# Fitting a minibinder to a DUF1349 domain

Acidic side chains and oily ones lie close together at this site on a DUF1349 domain-containing protein from Actinomycetes. Across its strands and loops, aspartates and glutamates mingle with phenylalanine, methionine and proline. The chemical problem is to cover nonpolar surface without leaving the neighbouring charges short of partners.

The target sequence is: MSHESAATDVPALPPLRWTGEDGDAHFDPDTSRLTLVSASGVDWTNDAFGAEHQHNATALAFEAPDEFTFSARVSVVGQRSTFDAGALAIWADRDHWAKLCFEFSPQAQAMVVSVVTADGFSDDANSSVVEADAVYLRLTRIGSGWAFHESRDGATWHFVRQFRMTFPEPPLVGFLAQAPMGAACTAVFDRIAFALTVPHDLRDGT

The starting binder, 70 residues long, is: MDRDYEDLSDEQLVRRFRYLRSRMGLDPTAPMMAILGAMFRRPAFAGNREFYGRYFSDEQIERLTDALRR

The predicted pose of the binder on its target:
């Protein structure tokens, strides 16, 4: 271990660690904001047609309990390159991961985008265009079942998708910043919430 | 224009191109034209019809070449 590990603690969350190489993160306790700065050219990608895979982005993540809800308001600072994103992420290995992204599209629109990768195959989906500077994203886990939601106000939650995912190893859940095309992406996460409870209904806005 | 493309190695630049193609296809959108412009300025890719022919027709290559020379 190096002399000083850049351990980043967020009071609302279980202990955090990096899924891969140590990244660049800072938590400001005065504002309760977590900032991640990505490296250039990083993403998690399993090509849908089987050609190119990469997993050089790193997430700051905690060990996922069997049942929980985790959310944050996500924004990106500065000028965005195509596919820059801040995301909530699930990681077990190169073949089992997911992300729920506030992503900059090739049409220069910020969007909610999600990817679910099981057994090495990714299922990508565009959701809403976000005309605000930030969006709330939420993950819910109930055993092997997972749900993604998005919200404009942190109070009314719109269903994005539901999926089943089992893991050969216990998964990590946390924060990801990516800059697949550009130099760096600075993602900011605030209004961070974590609870060992889940919504009673995944589709009624709660 | 993102000047970071100019600082990339040939291999990194090709990876950006292939990544963009896998995510959005080959339409000459602004992001695609930017990466192709950077590639056209590299000795390894300037005039490399074998490389571009994997992705574009000869007619498309001529139109892109003309557009990027401006």
């Amino acid at each position: 271990m190096s002399h000083e590990s850049a351990a980043t603690d967020v009071p609302a969350l279980p202990p955090l660690r990096w899924t891969g190489e140590d990244g660049d993160a800072h938590f400001d306790p005065d504002t309760s904001r977590l900032t991640l700065v990505s490296a250039s050219g990083v993403d998690w990608t399993n090509d849908a047609f089987g050609a190119e895979h990469q997993h050089n982005a790193t997430a700051l993540a905690f060990e996922a309990p069997d049942e929980f809800t985790f959310s944050a308001r996500v924004s990106v600072v500065g000028q965005r390159s195509t596919f820059d994103a801040g995301a909530l992420a699930i990681w077990a290995d190169r073949d089992h991961w997911a992300k729920l992204c506030f992503e900059f599209s090739p049409q220069a629109q910020a969007m909610v985008v999600s990817v679910v990768t099981a057994d090495g195959f990714s299922d990508d989906a565009n959701s809403s265009v976000v005309e605000a500077d930030a969006v709330y994203l939420r993950l819910t886990r109930i055993g092997s079942g997972w749900a993604f939601h998005e919200s404009r106000d942190g109070a009314t939650w719109h269903f994005v998708r539901q999926f089943r995912m089992t893991f050969p190893e216990p998964p990590l859940v946390g924060f990801l910043a990516q800059a697949p095309m550009g130099a760096a992406c600075t993602a900011v996460f605030d209004r961070i919430a974590f609870a060992l409870t889940v919504p009673h209904d995944l589709r009624d806005g709660t | 224009m993102d000047r970071d493309y100019e600082d990339l190695s040939d291999e990194q630049l090709v990876r950006r191109f292939r990544y963009l193609r896998s995510r959005m296809g080959l339409d000459p959108t602004a992001p695609m034209m930017a990466i192709l412009g950077a590639m056209f300025r590299r000795p390894a890719f300037a005039g490399n019809r074998e490389f571009y022919g994997r992705y574009f027709s000869d007619e498309q290559i001529e139109r892109l070449t003309d557009a990027l020379r401006r």

All structures and binding outcomes here are computed predictions, not measurements. Each step makes one or more substitutions in the best design so far, called the incumbent, and is compared with it.

## Helix 1 and its surroundings

At the start, binder helix 1 supplies most of the contacts. Its Arg16 hydrogen-bonds to the target's Ser40 and to the backbone of Pro180 and Met181, while its Tyr19 and Arg23 both engage target Asp43.

If R18H is introduced, does predicted binding go down? No, it holds about steady. Binder Arg18 only grazes target Glu52, and histidine finds no lasting partner, while binder Ile35 gains a contact with target Met181. Histidine is shorter and mostly uncharged, but in this pose the arginine seems to offer little that could be lost. The incumbent stays.

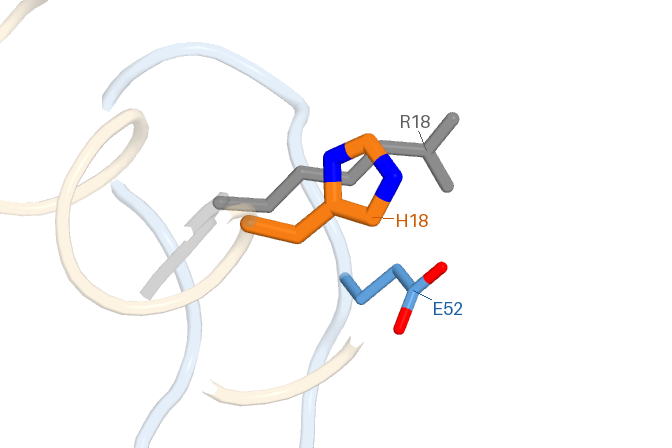
R18H beside target Glu52, with the old side chain in gray, the new one in orange and the target in blue. Each close-up shows one of several predicted models, with close polar atoms joined by dashes; the text follows the consensus of the predictions, so the two can differ.

Which is expected to bind more tightly, the Y5W variant or the incumbent? Neither; they look about equivalent. Binder Tyr5, in the N-terminal loop, rests against target Met181. Tryptophan offers a larger aromatic surface, but its placement is too uncertain to say whether that surface is used. Tyr5 is kept.

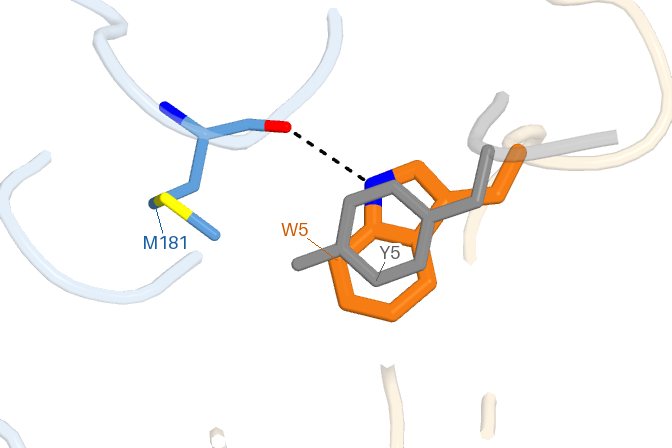
Y5W shown with target Met181.

Is predicted binding preserved in the Y19M variant? No, it is reduced. Binder Tyr19, on helix 1, hydrogen-bonds to target Asp43 and lies against that residue, Phe83, Pro180 and Met181. The variant cannot be placed reliably. Methionine is hydrophobic but has neither a flat ring nor a hydroxyl, so it probably cannot serve both the oily patch and the acid. Tyr19 remains.

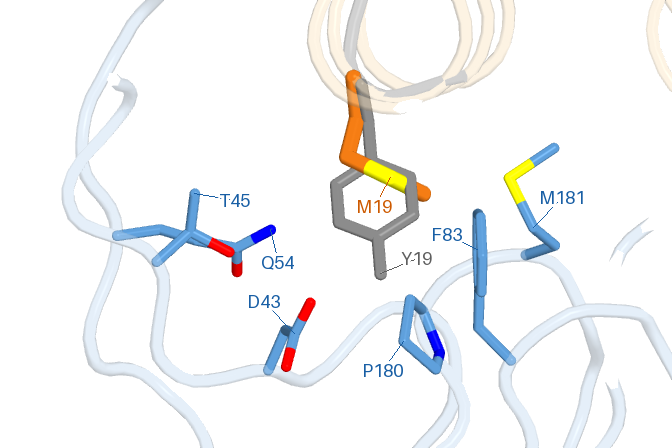
Y19M among target Asp43, Phe83, Pro180 and Met181.

Does D2Y + Y19D + L20K + R23K improve predicted binding? No, it makes it worse, and no dependable binding mode emerges. Binder Asp2 has no regular partner, but the other positions line helix 1's binding face. Aspartate at 19 would bring a negative charge near target Asp43, and lysine at 20 a positive one where leucine touches target Met181. Lysine at 23 keeps the charge but loses the guanidinium group that pairs with Asp43. Any of these could contribute, and the set is dropped.

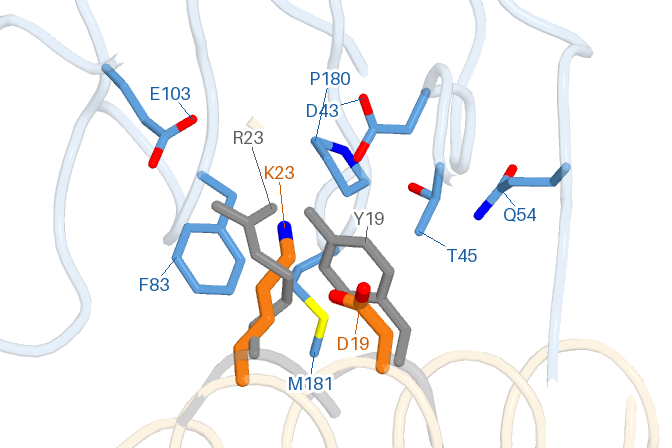
Y19D and R23K laid onto the earlier design's pose, near target Asp43, Phe83, Glu103, Pro180 and Met181.

Were the binder to carry Y5E + R16Q + M24R + P31L, how would it fare? Likely worse than the incumbent, which is retained. Binder Tyr5 and Arg16 both touch target Met181, while Met24 on helix 1 and Pro31 on helix 2 touch target Pro106. The variant's position is unresolved. Putting charges in place of two nonpolar contacts and shortening Arg16 are plausible costs, though they cannot be separated.

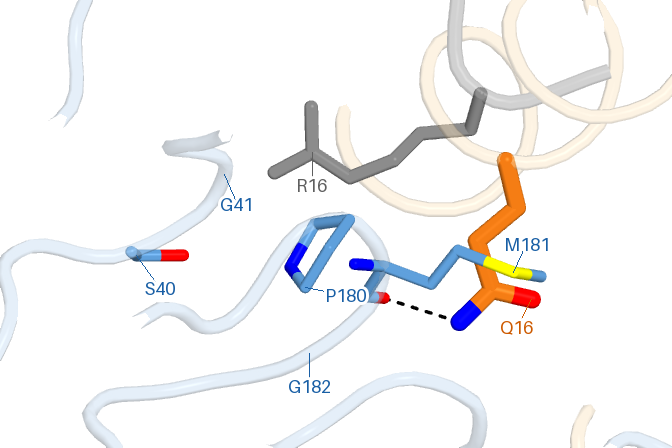
R16Q shown with target Ser40, Gly41, Pro180, Met181 and Gly182.

## The N-terminus

With M1A, does modelled binding drop? No, it rises, and this variant becomes the incumbent. Neither methionine nor alanine at the binder's tip holds a stable contact, but the binder settles differently. Its Pro28 now meets target Phe49, and its Phe51, on helix 3, meets target Thr82 and Pro106. Binder Arg16 gives up its hydrogen bond to Ser40, and Pro31 leaves Pro106. The gain appears indirect, and the contacts do not show why a smaller first residue brings it about.

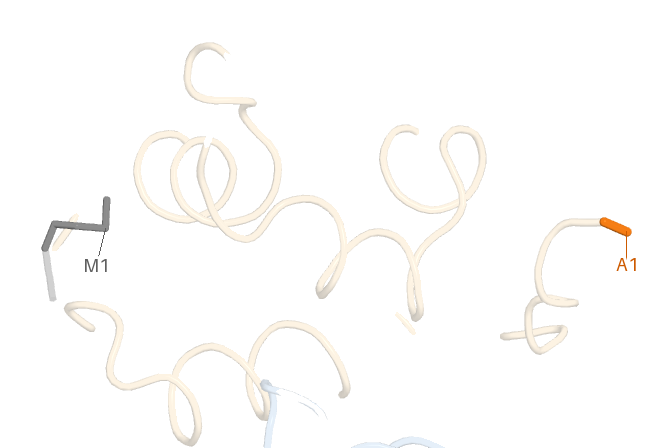
M1A, with the old binder laid onto the new pose and no target residue near enough to draw.

Between the D2L variant and the incumbent, which has the tighter predicted binding? The incumbent does, so Asp2 stays. This loop aspartate has no consistent partner, and leucine merely brushes target Gln79. The binder moves, restoring the bond from its Arg16 to Ser40 but losing its Arg23 salt bridge to target Glu103, its Pro28 contact with Phe49 and its Phe51 contact with Thr82. Those distant losses may outweigh so faint a new touch.

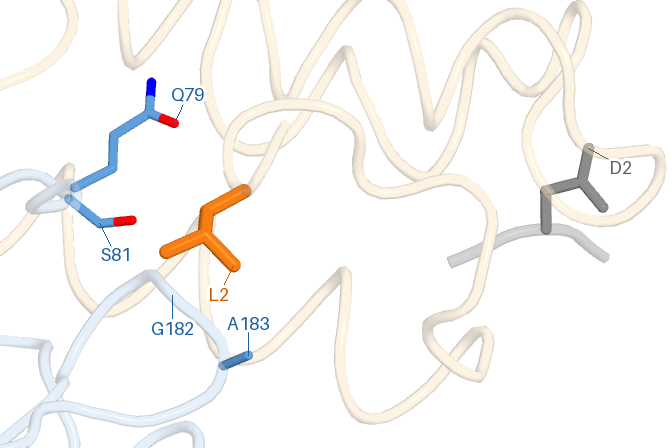
D2L near target Gln79, Ser81, Gly182 and Ala183, with the old binder laid onto the new pose.

## Helices 1 and 3

Does predicted binding survive E6L + R16H + M24R + F51M intact? No, it is greatly reduced, and the set is discarded. Binder Glu6 has no settled contact, but Arg16 hydrogen-bonds to the backbone of target Met181, Met24 touches Pro106, and Phe51 covers Thr82 and Pro106. No trustworthy pose is found for the variant. Histidine may lack arginine's reach, and two of Pro106's nonpolar partners change at once, so no single cause stands out.

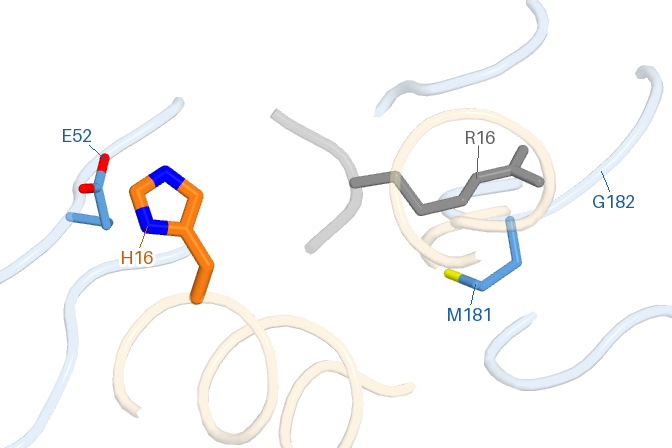
R16H laid onto the earlier design's pose, with target Glu52, Met181 and Gly182.

Is R18K + L20A + R54Y + Y55L predicted to improve binding? No, it makes binding far worse and leaves the pose undetermined. In the incumbent, binder Arg18 now forms a salt bridge with target Glu52, and Leu20 touches Met181. On helix 3, Arg54 skims target Thr82 and Pro106, while Tyr55 hydrogen-bonds to Thr82's side chain and backbone and also touches Met181. Leucine's side chain cannot make those bonds, and alanine covers less surface at 20. Both are suspects, neither is isolated, and the incumbent stands.

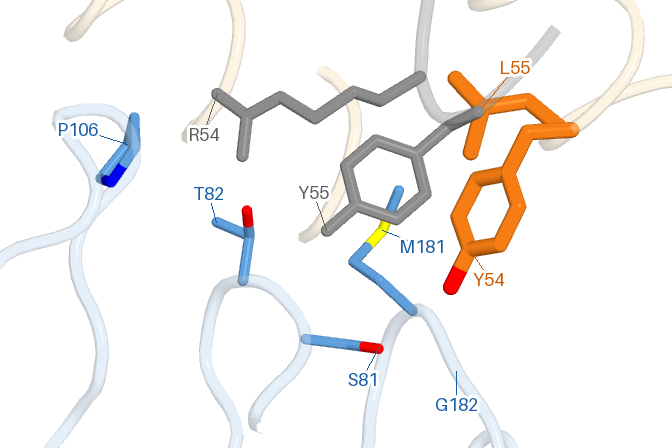
Y55L and R54Y laid onto the earlier design's pose, near target Ser81, Thr82, Pro106, Met181 and Gly182.

How would a binder carrying R23S fare? Likely far worse than the incumbent. Binder Arg23 reaches from helix 1 to form salt bridges with target Asp43 and Glu103, and it leans on Phe83. With serine, the model finds no convincing placement. A short, neutral side chain can neither span that distance nor offset the acids' charge, which probably explains the large loss. Arg23 is kept.

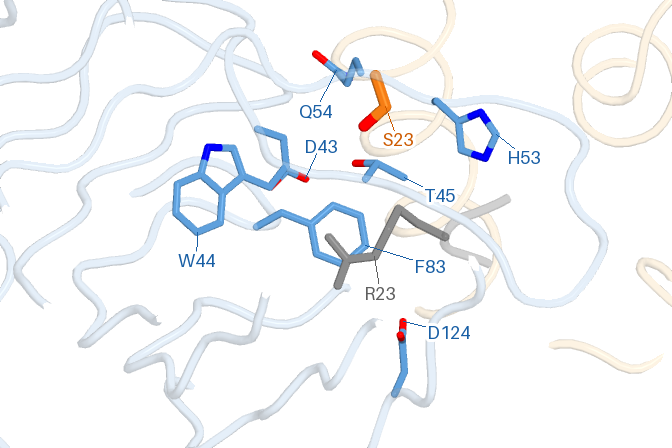
R23S laid onto the earlier design's pose, near target Asp43, Thr45, Phe83 and Asp124.

## The loops and the faces of helices 1 and 2

If P28S goes in, does predicted binding fall? Yes, it drops, and the substitution is set aside. Binder Pro28, in the loop before helix 2, sits against target Phe49, whereas serine holds no contact. The binder repositions, gaining hydrogen bonds from its Asp4 to Ser81 and its Arg16 to Ser40, plus a Tyr5 contact with Met181. However, its Phe51 leaves Thr82 and Pro106, and its Tyr55 loses the bond to Thr82's backbone. A small polar residue may support this loop less well, though the movement obscures the cause.

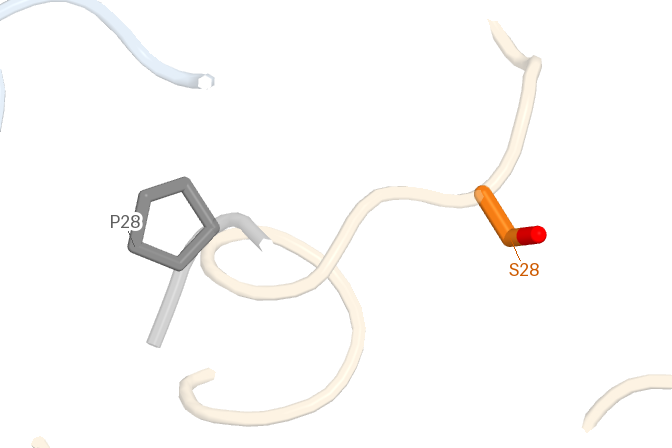
P28S, with the old binder laid onto the new pose and no target residue near enough to draw.

Compare the R3I + P28L + T29A + M39L variant with the incumbent: which is modelled to bind more tightly? The variant, which becomes the new incumbent. Binder Arg3 has no fixed partner, but Ile3 nestles against target Gly182, where the absence of a side chain leaves room for a branched hydrocarbon. Leu28 gives up proline's contact with Phe49, and positions 29 and 39 (the latter on helix 2) have no persistent contact before or after.

The binder also reseats itself, and the backbone of its Ala1 hydrogen-bonds to target Ser81, Asp84 and Ala183. The Phe51 contacts and the Tyr55 bond to Thr82's backbone are lost, just as with P28S, so they seem replaceable. A docked N-terminus plausibly compensates, but the credit belongs to the whole set.

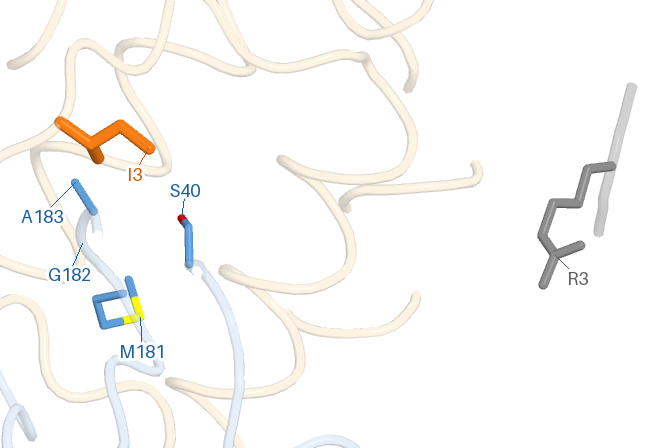
R3I near target Ser40, Met181, Gly182 and Ala183, with the old binder laid onto the new pose.

Is binding expected to be preserved with I35Y? No, it is sharply reduced. Binder Ile35, on helix 2, touches target Met181. Tyrosine keeps that contact and adds a hydrogen bond to Met181's backbone, while binder Ala1 and Ser22 gain bonds to target Gln79 and Asp47. Yet binder Arg16 loses its packing against Met181, Leu20 against Phe83, and Pro31 against Pro106. The larger ring may disturb the surrounding fit by more than the new bonds repay. Ile35 stays.

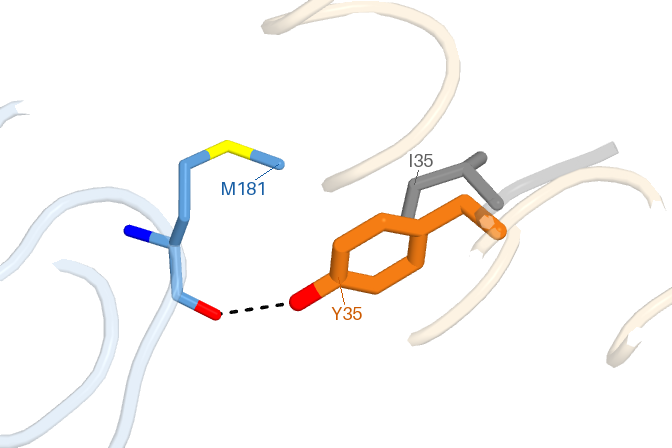
I35Y shown with target Met181.

Does L20Q improve modelled binding? No, it makes it far worse, with no well-defined pose. Binder Leu20, on helix 1, now lies against both target Phe83 and Met181. Glutamine is similar in size, but its amide needs hydrogen-bond partners that these oily side chains are poorly equipped to supply. Burying it there is probably costly, and Leu20 is retained.

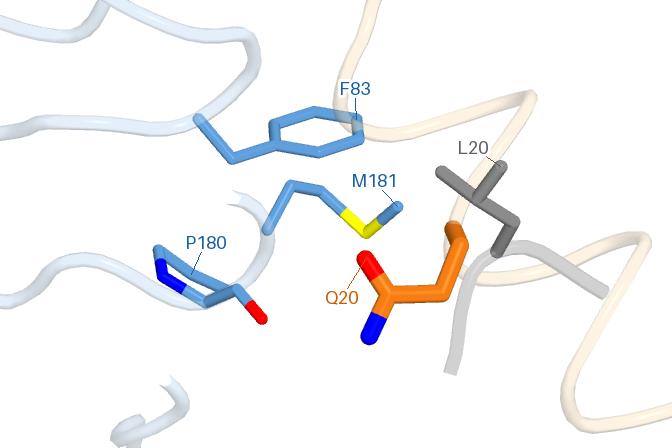
L20Q laid onto the earlier design's pose, with target Phe83, Pro180 and Met181.

Were the present incumbent to take D2L, how would it fare? Likely better, and the substitution is carried forward. Binder Asp2 now touches target Gln79 and hydrogen-bonds to Ser81 through both side chain and backbone. Leucine gives up those bonds but keeps the Gln79 contact, and binder Ser22 gains a hydrogen bond to target Asp47. The contacts do not fully explain the gain. The same substitution lost ground earlier, so leucine may help only once the N-terminus is already docked.

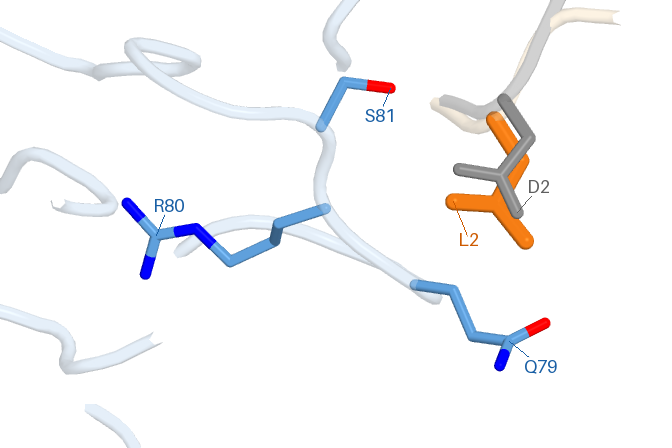
D2L beside target Gln79, Arg80 and Ser81.

## What this target wants

The best design carries M1A + D2L + R3I + P28L + T29A + M39L, and its predicted binding is far better than the starting binder's, with a confidently modelled interface.

Its sequence is: ALIDYEDLSDEQLVRRFRYLRSRMGLDLAAPMMAILGALFRRPAFAGNREFYGRYFSDEQIERLTDALRR

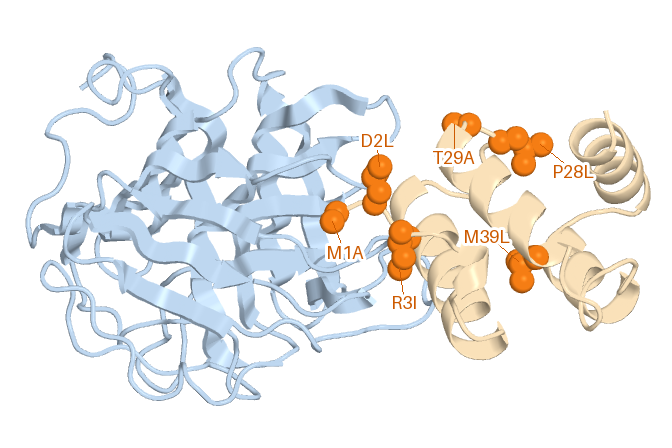
The final complex, with the target in pale blue, the binder in pale orange and the side chains that differ from the start as orange spheres.

The predictions favor an unchanged core on binder helix 1. Position 19 suits tyrosine, which bonds to target Asp43 while covering Phe83, Pro180 and Met181. Position 20 suits a nonpolar leucine against Phe83 and Met181. Position 23 suits a long, positive arginine, which in the final model bridges Asp43, Glu103 and Asp124.

Around that core, binder Arg16 bonds to target Ser40 and the Met181 backbone, while Met24 and Pro31 cover Pro106. These positions are changed only in groups, so their individual worth is less certain. Binder Arg18 and Ser22 add polar links to Glu52 and Asp47, and a compact Ile35 is favored beside Met181.

At the N-terminus, the predictions favor Ala1, Leu2 and Ile3 together, with the backbone hydrogen-bonding to target Ser81, Asp84, Ala183 and Ala184 and the hydrocarbon side chains resting on Gln79, Gly182 and Ala183. They disfavor losing the tyrosine at 19, a polar residue at 20, a short neutral one at 23, serine at 28 and a bulky ring at 35, even one that adds a hydrogen bond.